The target is a carrier domain-containing protein from Planctomycetia.

Target sequence: MRTTDELLEALGNVVRQTFPDRDFPDSVDLDTRAFGDLGLASIDLVVLAERLDAHFGRRLPFGVFLKGLRDRGAEDLSLGDLVAFLQQHAG

Starting nanobody, numbered sequentially along its chain: QVQLVESVGGLVQPGDSLRLSCAASGPDVEINFWAWFRQVPGKEREFVSHILSEPLINYADSVEGRFTISRDSAKRTVYLQMNTLAPEDTAAYYCAAYSFSDDDDDDYKRYLSWGQGTLVTVSS

Folding the sequences together gives this model.
């Protein structure tokens, strides 16, 4: 079982590897927002999802994640939301 | 695979409004994100707006306050209301739809679909 800190580090590394020509903060935390803070767009999330599948060696159920955001009326997407999802589904 | 058809664009004057729509057909799968992009010939396709839900909407800085994205899930359609149009808004506009299946019987199938593009010309 991976820790929250390990998953956050992995997620940060995947983001930087996926978009190497973008200027991301050197460090991120669980409150870092994908849209507001990192400037990601919807198509970037599609690419990121594919890279996370590759990193963890399995197809992850991102549809569940996105439905959860919609169902609770979320106003942003945090890296903490992604870490929690990965903790539950990436093993 | 979901197929996307944009409405006809148009030739308008600066300051005019125009509403684009984009309707999905094909498999009855949930569409998680809708987005609009635009492309001036010879340039890279650039982001305009995306919508997951009413609270999760983003706009490019160049269009914020002038453009409004919305969606109608029953009609499987996304809209772009473009107000206060200026010559720099002249481009081919493309809708995009992203689906992430949450069904493990479907192996969490994912796809990205693009419309064919529609030209909006704002006279200079």
């Amino acid at each position: 079982m991976r820790t929250t800190d390990e998953l956050l580090e992995a997620l940060g590394n995947v983001v930087r590897q996926t978009f190497p020509d973008r200027d991301f903060p050197d460090s991120v935390d669980l409150d870092t927002r994908a849209f507001g803070d990192l400037g990601l767009a919807s198509i970037d999330l599609v690419v990121l999802a594919e890279r996370l599948d590759a990193h963890f060696g399995r197809r992850l159920p991102f549809g569940v994640f996105l439905k959860g955001l919609r169902d609770r009326g979320a106003e942003d997407l945090s890296l903490g939301d992604l870490v929690a999802f990965l903790q539950q589904h990436a093993g | 695979q979901v197929q996307l058809v944009e409405s006809v664009g148009g030739l308008v004057q600066p300051g005019d409004s125009l509403r684009l729509s984009c309707a999905a057909s094909g498999p009855d799968v949930e569409i998680n994100f809708w987005a609009w992009f635009r492309q001036v010939p010879g340039k890279e396709r650039e982001f305009v707006s995306h919508i997951l839900s009413e609270p999760l909407i983003n706009y490019a800085d160049s269009v914020e306050g002038r453009f409004t994205i919305s969606r109608d899930s029953a009609k499987r359609t996304v809209y772009l209301q473009m107000n206060t149009l200026a010559p720099e808004d002249t481009a081919a506009y493309y809708c995009a739809a992203y689906s992430f299946s949450d069904d493990d019987d479907d192996d969490y199938k994912r796809y990205l679909s693009w419309g064919q593009g529609t030209l909006v010309t704002v006279s200079s």

All structures and binding outcomes here are computational predictions, and none has been measured.

Q: What does L52->F/L56->M do in the nanobody's CDR2?

A: It gives a predicted gain, and both substitutions carry forward. F52 keeps the leucine's contacts with target L69 and R70 and also reaches L66, while M56 lies against target F35, A74, E75 and D76, as L56 did. The ring's wider hydrophobic reach may help, but neither substitution is tested alone.

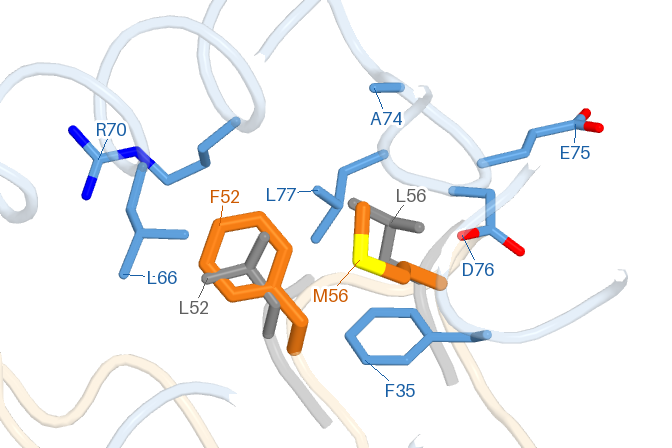
L52->F/L56->M near target F35, L66 and R70, with old side chains gray, new ones orange and target residues blue. Here and below, any dashes link polar atoms that lie close in one sampled model; some don't hold up in repeat predictions, and the text doesn't count them.

Q: How does F33->Y/S53->W/Y98->T compare?

A: This variant is predicted to bind better and becomes the best design so far. In CDR2, W53 meets target L69 and R70 and hydrogen-bonds to the A74 backbone, which serine only grazed. In CDR3, T98 keeps target I43 and V46 but releases S42. In CDR1, Y33 retains only target L66, and the binder's F52 takes over F35, S42 and L45. The credit cannot be divided from this variant alone.

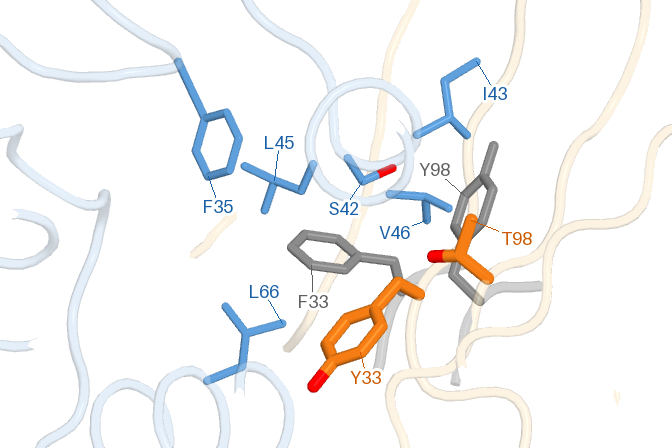
F33->Y and Y98->T with target F35, S42, I43, V46 and L66.

Q: What about Y108->F/L112->G in CDR3?

A: The pair is inferior by the score. F108 stays with target R59 but leaves L60 and P61, and the binder's D107 loses its hold on R59. Glycine barely reaches target I43, which leucine covered. Either loss of packing could be responsible.

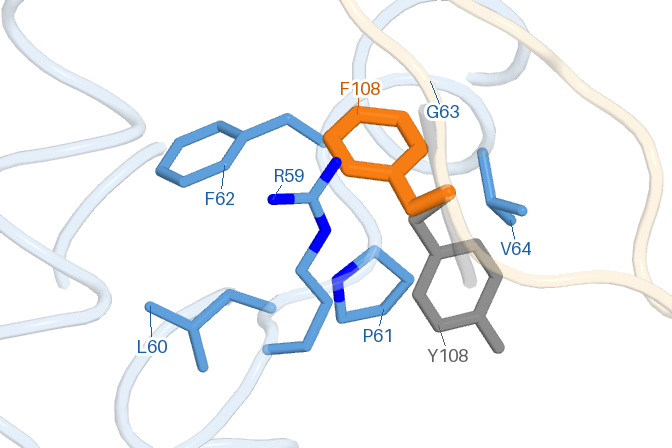
Y108->F beside target R59, L60 and P61.

Q: How does F52->W/M56->R/Y108->F fare?

A: It is predicted to bind far worse, with no reliable model of the complex. Tryptophan might crowd the space by target F35, S42 and L45, and arginine puts a charge where methionine met F35, but these are guesses.

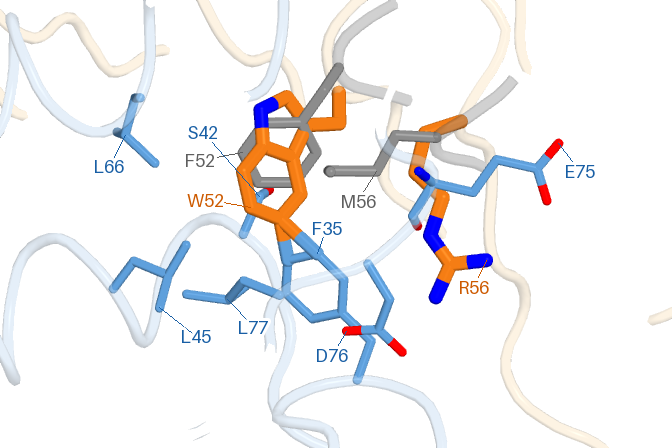
F52->W and M56->R with target F35, S42, L45, E75 and D76.

Q: And F52->I/Y108->V/K109->Q?

A: The result is a large predicted loss, and the binder cannot be placed with confidence. Its K109 hardly touched the target, so suspicion falls on replacing the rings at 52 and 108 with smaller, branched side chains.

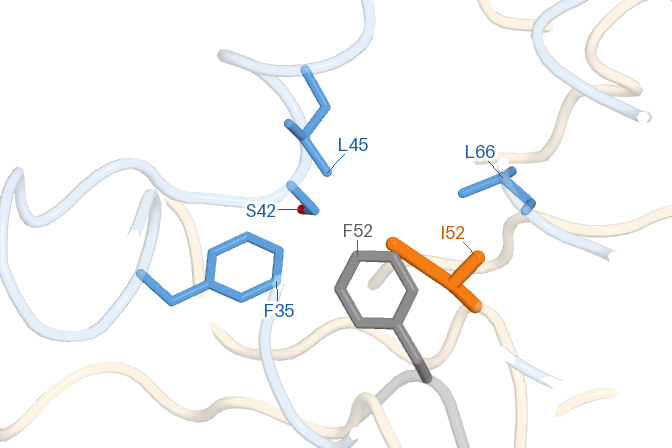
F52->I with target F35, S42, L45 and L66.

Q: What happens with Y108->K alone?

A: Predicted binding is worse. Tyrosine rested on target R59, L60 and P61, whereas lysine finds no stable contact, and neighboring binder D107 lets go of R59. Lysine lacks a flat ring to lay on this loop, and R59 may repel it.

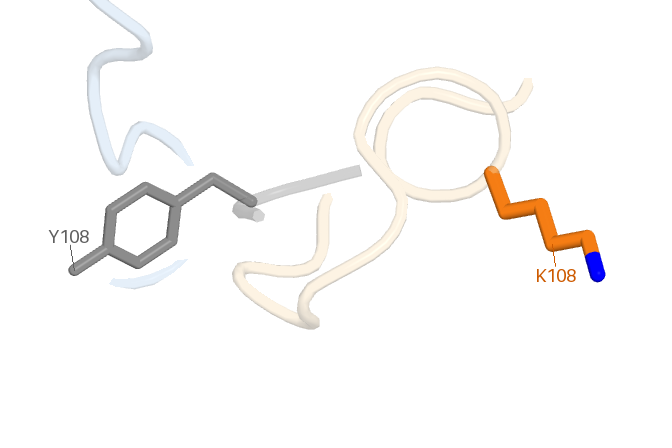
Y108->K, with the old binder laid onto the new pose and no target residue near enough to draw.

Q: Where does F100->I/L112->M lead?

A: To a predicted loss. F100 in CDR3 spanned target L45, V46, F62 and L66, but isoleucine reaches only F62. M112 still touches target I43, so poorer filling at 100 is the likelier cause, though the binder's T98 also loses I43 and V46.

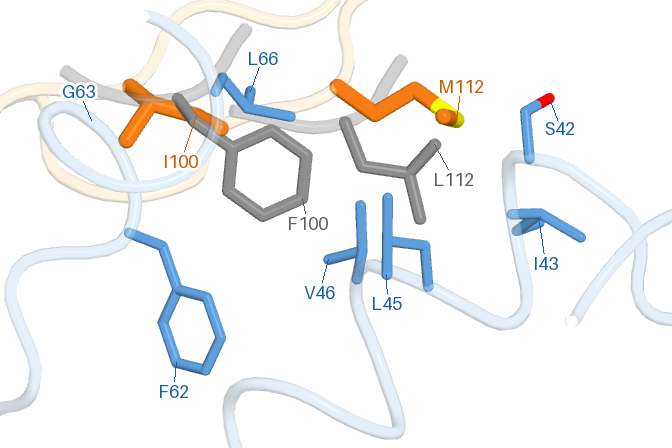
F100->I/L112->M with target I43, L45, V46, F62 and L66.

Q: What is the effect of D102->E/R110->Q, both in CDR3?

A: The variant is inferior by the score. E102 trades target G63 and V64 for K67 and a salt bridge with R70. Neutral Q110 gives up arginine's salt bridges to target E50 and D53 and its hydrogen bond to the L60 backbone. The new charge pair apparently fails to compensate.

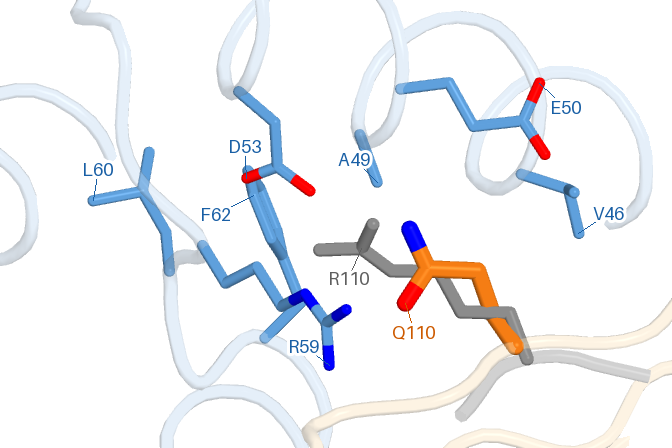
R110->Q with target E50, D53, R59 and L60.

Q: What does R110->N do by itself?

A: It is predicted to bind worse. The short, neutral asparagine only brushes target V46, A49 and E50, and the salt bridges and backbone hydrogen bond disappear. Arginine's reach and charge seem worth the cost of sitting near positively charged target R59.

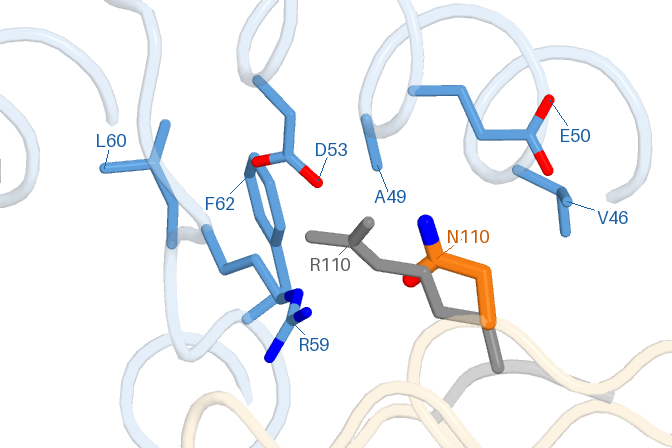
R110->N with target A49, E50, D53 and R59.

Q: How does T98->H turn out?

A: It brings a predicted loss. Histidine touches target I43 and V46 just as threonine did, so the contacts do not explain the difference.

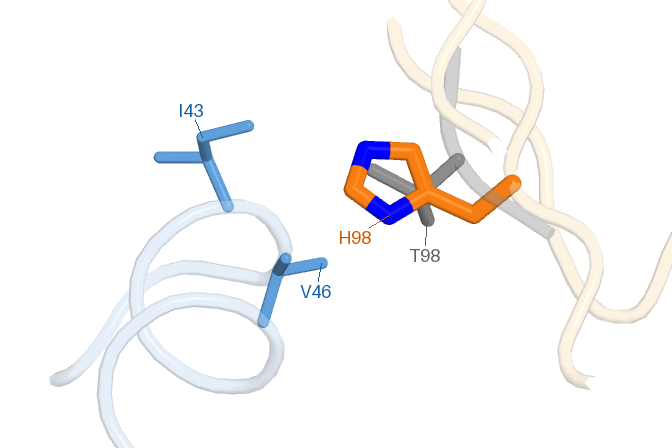
T98->H beside target I43 and V46.

Q: What comes of Y108->W/L112->A?

A: This pair is far inferior by the score. W108 engages target R59 but loses L60 and P61, as F108 did, suggesting that not every aromatic ring fits here. A112 still touches target I43 and adds V46. These modest shifts do not fully explain the size of the drop.

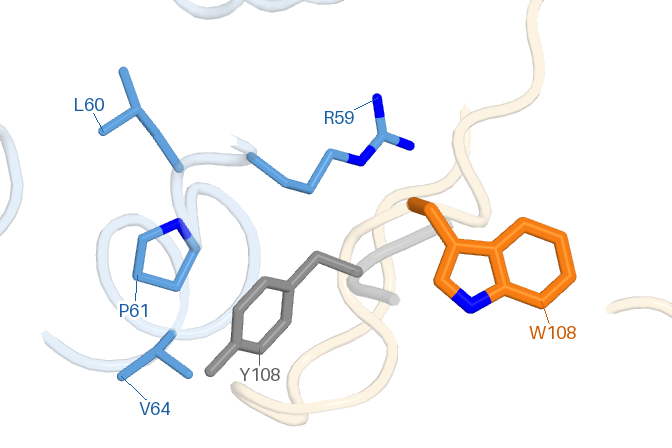
Y108->W with target R59, L60, P61 and V64.

Q: What about N32->R/F100->N?

A: Predicted binding is much worse, and no dependable pose emerges. N32 in CDR1 had no consistent target contact, while F100 filled the patch around target V46 and F62. A small polar side chain on that hydrophobic surface is the more obvious suspect.

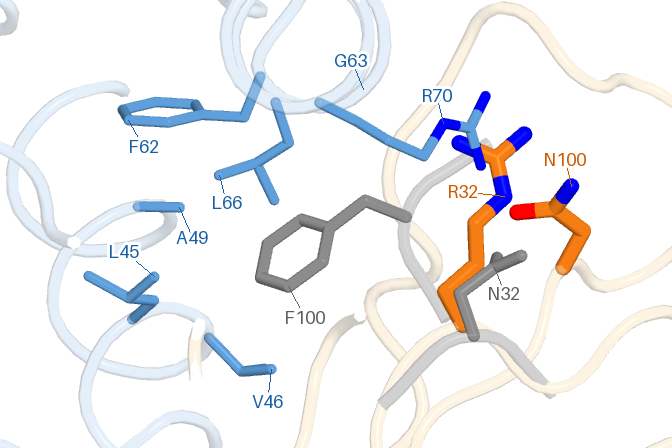
N32->R/F100->N laid onto the earlier design's pose, with target V46, F62, L66 and R70.

Q: What happens with Y33->F, which restores the starting residue?

A: It yields a large predicted gain and becomes the best design so far. Where tyrosine touched only target L66, phenylalanine also reaches F35, S42 and L45. The binder's F52 returns to L66, and its H50 gains a hydrogen bond to target S42. The hydroxyl probably suited this largely hydrophobic site poorly, which implies that the earlier triple substitution gained through W53, T98 or both.

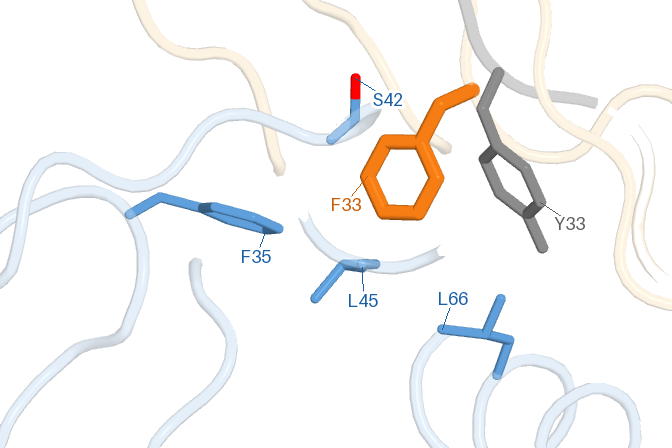
Y33->F among target F35, S42, L45 and L66.

Q: How does F100->S compare?

A: It is far inferior by the score. Serine keeps none of the ring's contacts with target L45, V46, F62 and L66, and the binder's F33 shifts from F35 and L45 toward I43 and V46. As a lone substitution, it is good evidence that this patch needs hydrophobic bulk.

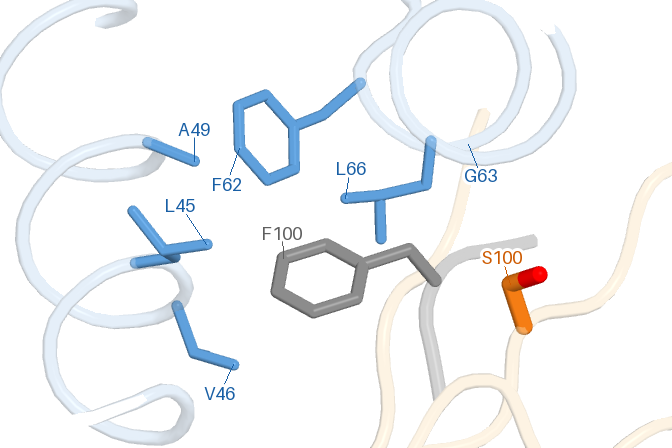
F100->S with target L45, V46, F62 and L66.

Q: And W53->D/M56->E/F100->W?

A: The variant is predicted to bind far worse and has no trustworthy pose. D53 removes the ring that lay on target R70, E56 brings negative charge toward target E75 and D76, and W100 may be too large for its site. Any of them could contribute.

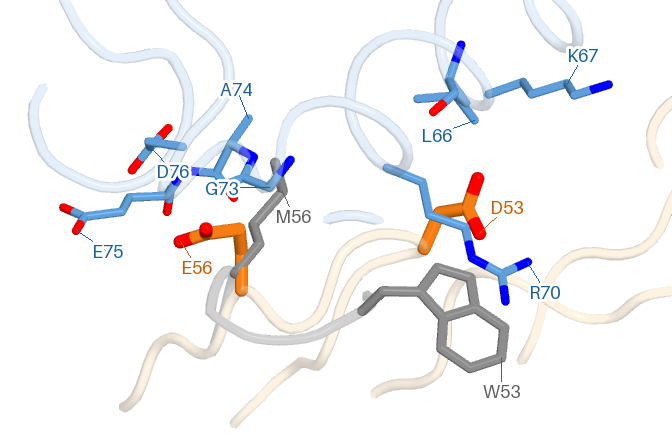
W53->D and M56->E laid onto the earlier design's pose, with target R70, E75 and D76.

Q: What does T98->Q do?

A: It is predicted to bind worse. Glutamine keeps target I43 and V46 and adds hydrogen bonds to S42 and the I43 backbone. However, binder H50 loses a hydrogen bond to target S42, and binder D107 its salt bridge with target R59. Together with histidine, this suggests that larger polar side chains fit less well than threonine.

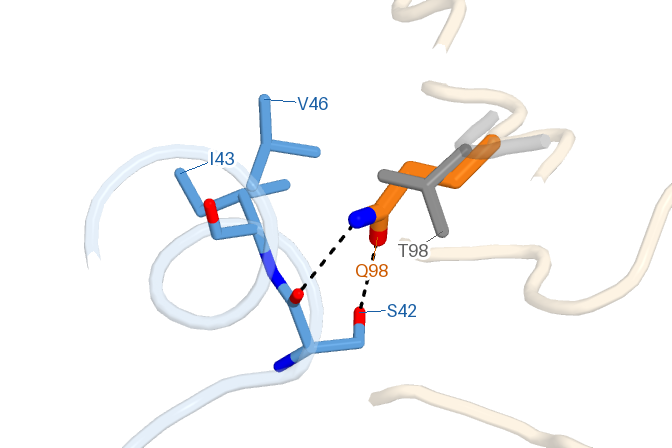
T98->Q with target S42, I43 and V46.

Q: How does P55->Y/M56->N/N58->M fare in CDR2?

A: It produces a large predicted loss. Y55 trades target A74 for R70, N56 gains a hydrogen bond to the target E75 backbone but leaves A74 and D76, and M58 stays on target F35. Losing proline's rigidity or methionine's nonpolar reach may unsettle the loop.

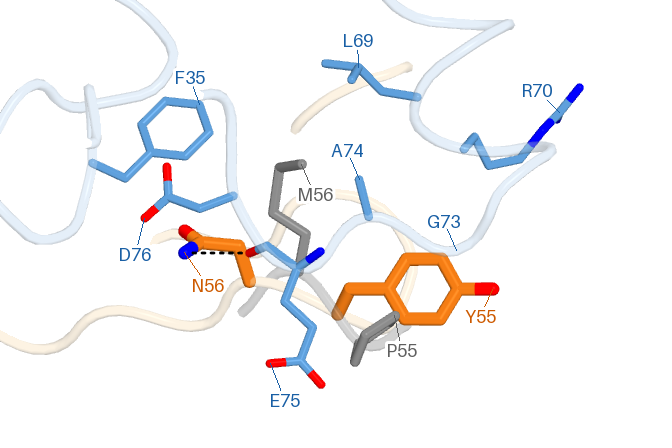
P55->Y and M56->N with target F35, R70, A74, E75 and D76.

Q: What is the outcome of M56->N/Y108->L?

A: It is far inferior by the score, and the pose is too uncertain to read. The substitutions remove methionine from beside target F35 and tyrosine from target R59 and P61, and their effects cannot be separated.

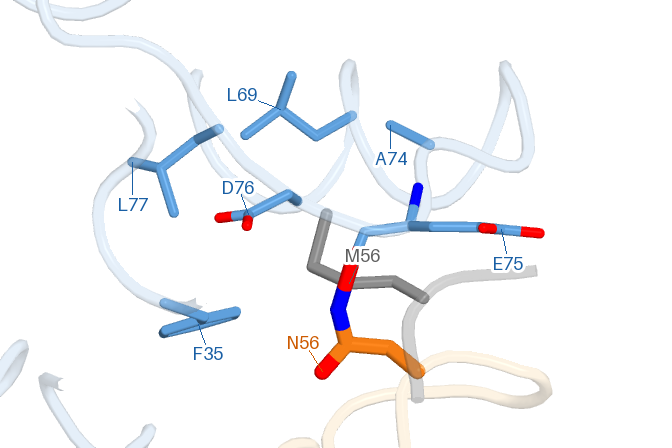
M56->N with target F35, A74, E75 and D76.

The best design overall carries L52->F/S53->W/L56->M/Y98->T. It has a confidently modelled interface and is predicted to bind far better than the start.

Final sequence: QVQLVESVGGLVQPGDSLRLSCAASGPDVEINFWAWFRQVPGKEREFVSHIFWEPMINYADSVEGRFTISRDSAKRTVYLQMNTLAPEDTAAYYCAATSFSDDDDDDYKRYLSWGQGTLVTVSS

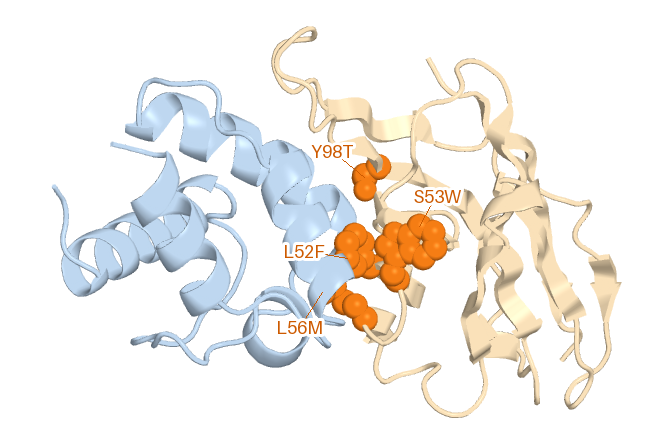
The final complex, with the target pale blue, the binder pale orange and side chains that differ from the start as orange spheres.

The predictions favor a binder that covers the target's hydrophobic surface at F35, L45, V46, F62 and L66 with phenylalanines at 33 and 100. They also favor arginine at 110 to pair with target E50 and D53, tyrosine at 108 against target R59 and P61, and compact threonine at 98 over target I43 and V46. In CDR2, the favored set is F52 and W53 along target R70, with P55 and M56 on the target loop around A74 and E75, though none of these was tested alone.

The predictions argue against a hydroxyl on the ring at 33, a small polar residue at 100, a neutral amide at 110, lysine at 108, and histidine or glutamine at 98. Extra hydrogen bonds or salt bridges do not ensure a predicted gain when they come at the expense of existing contacts.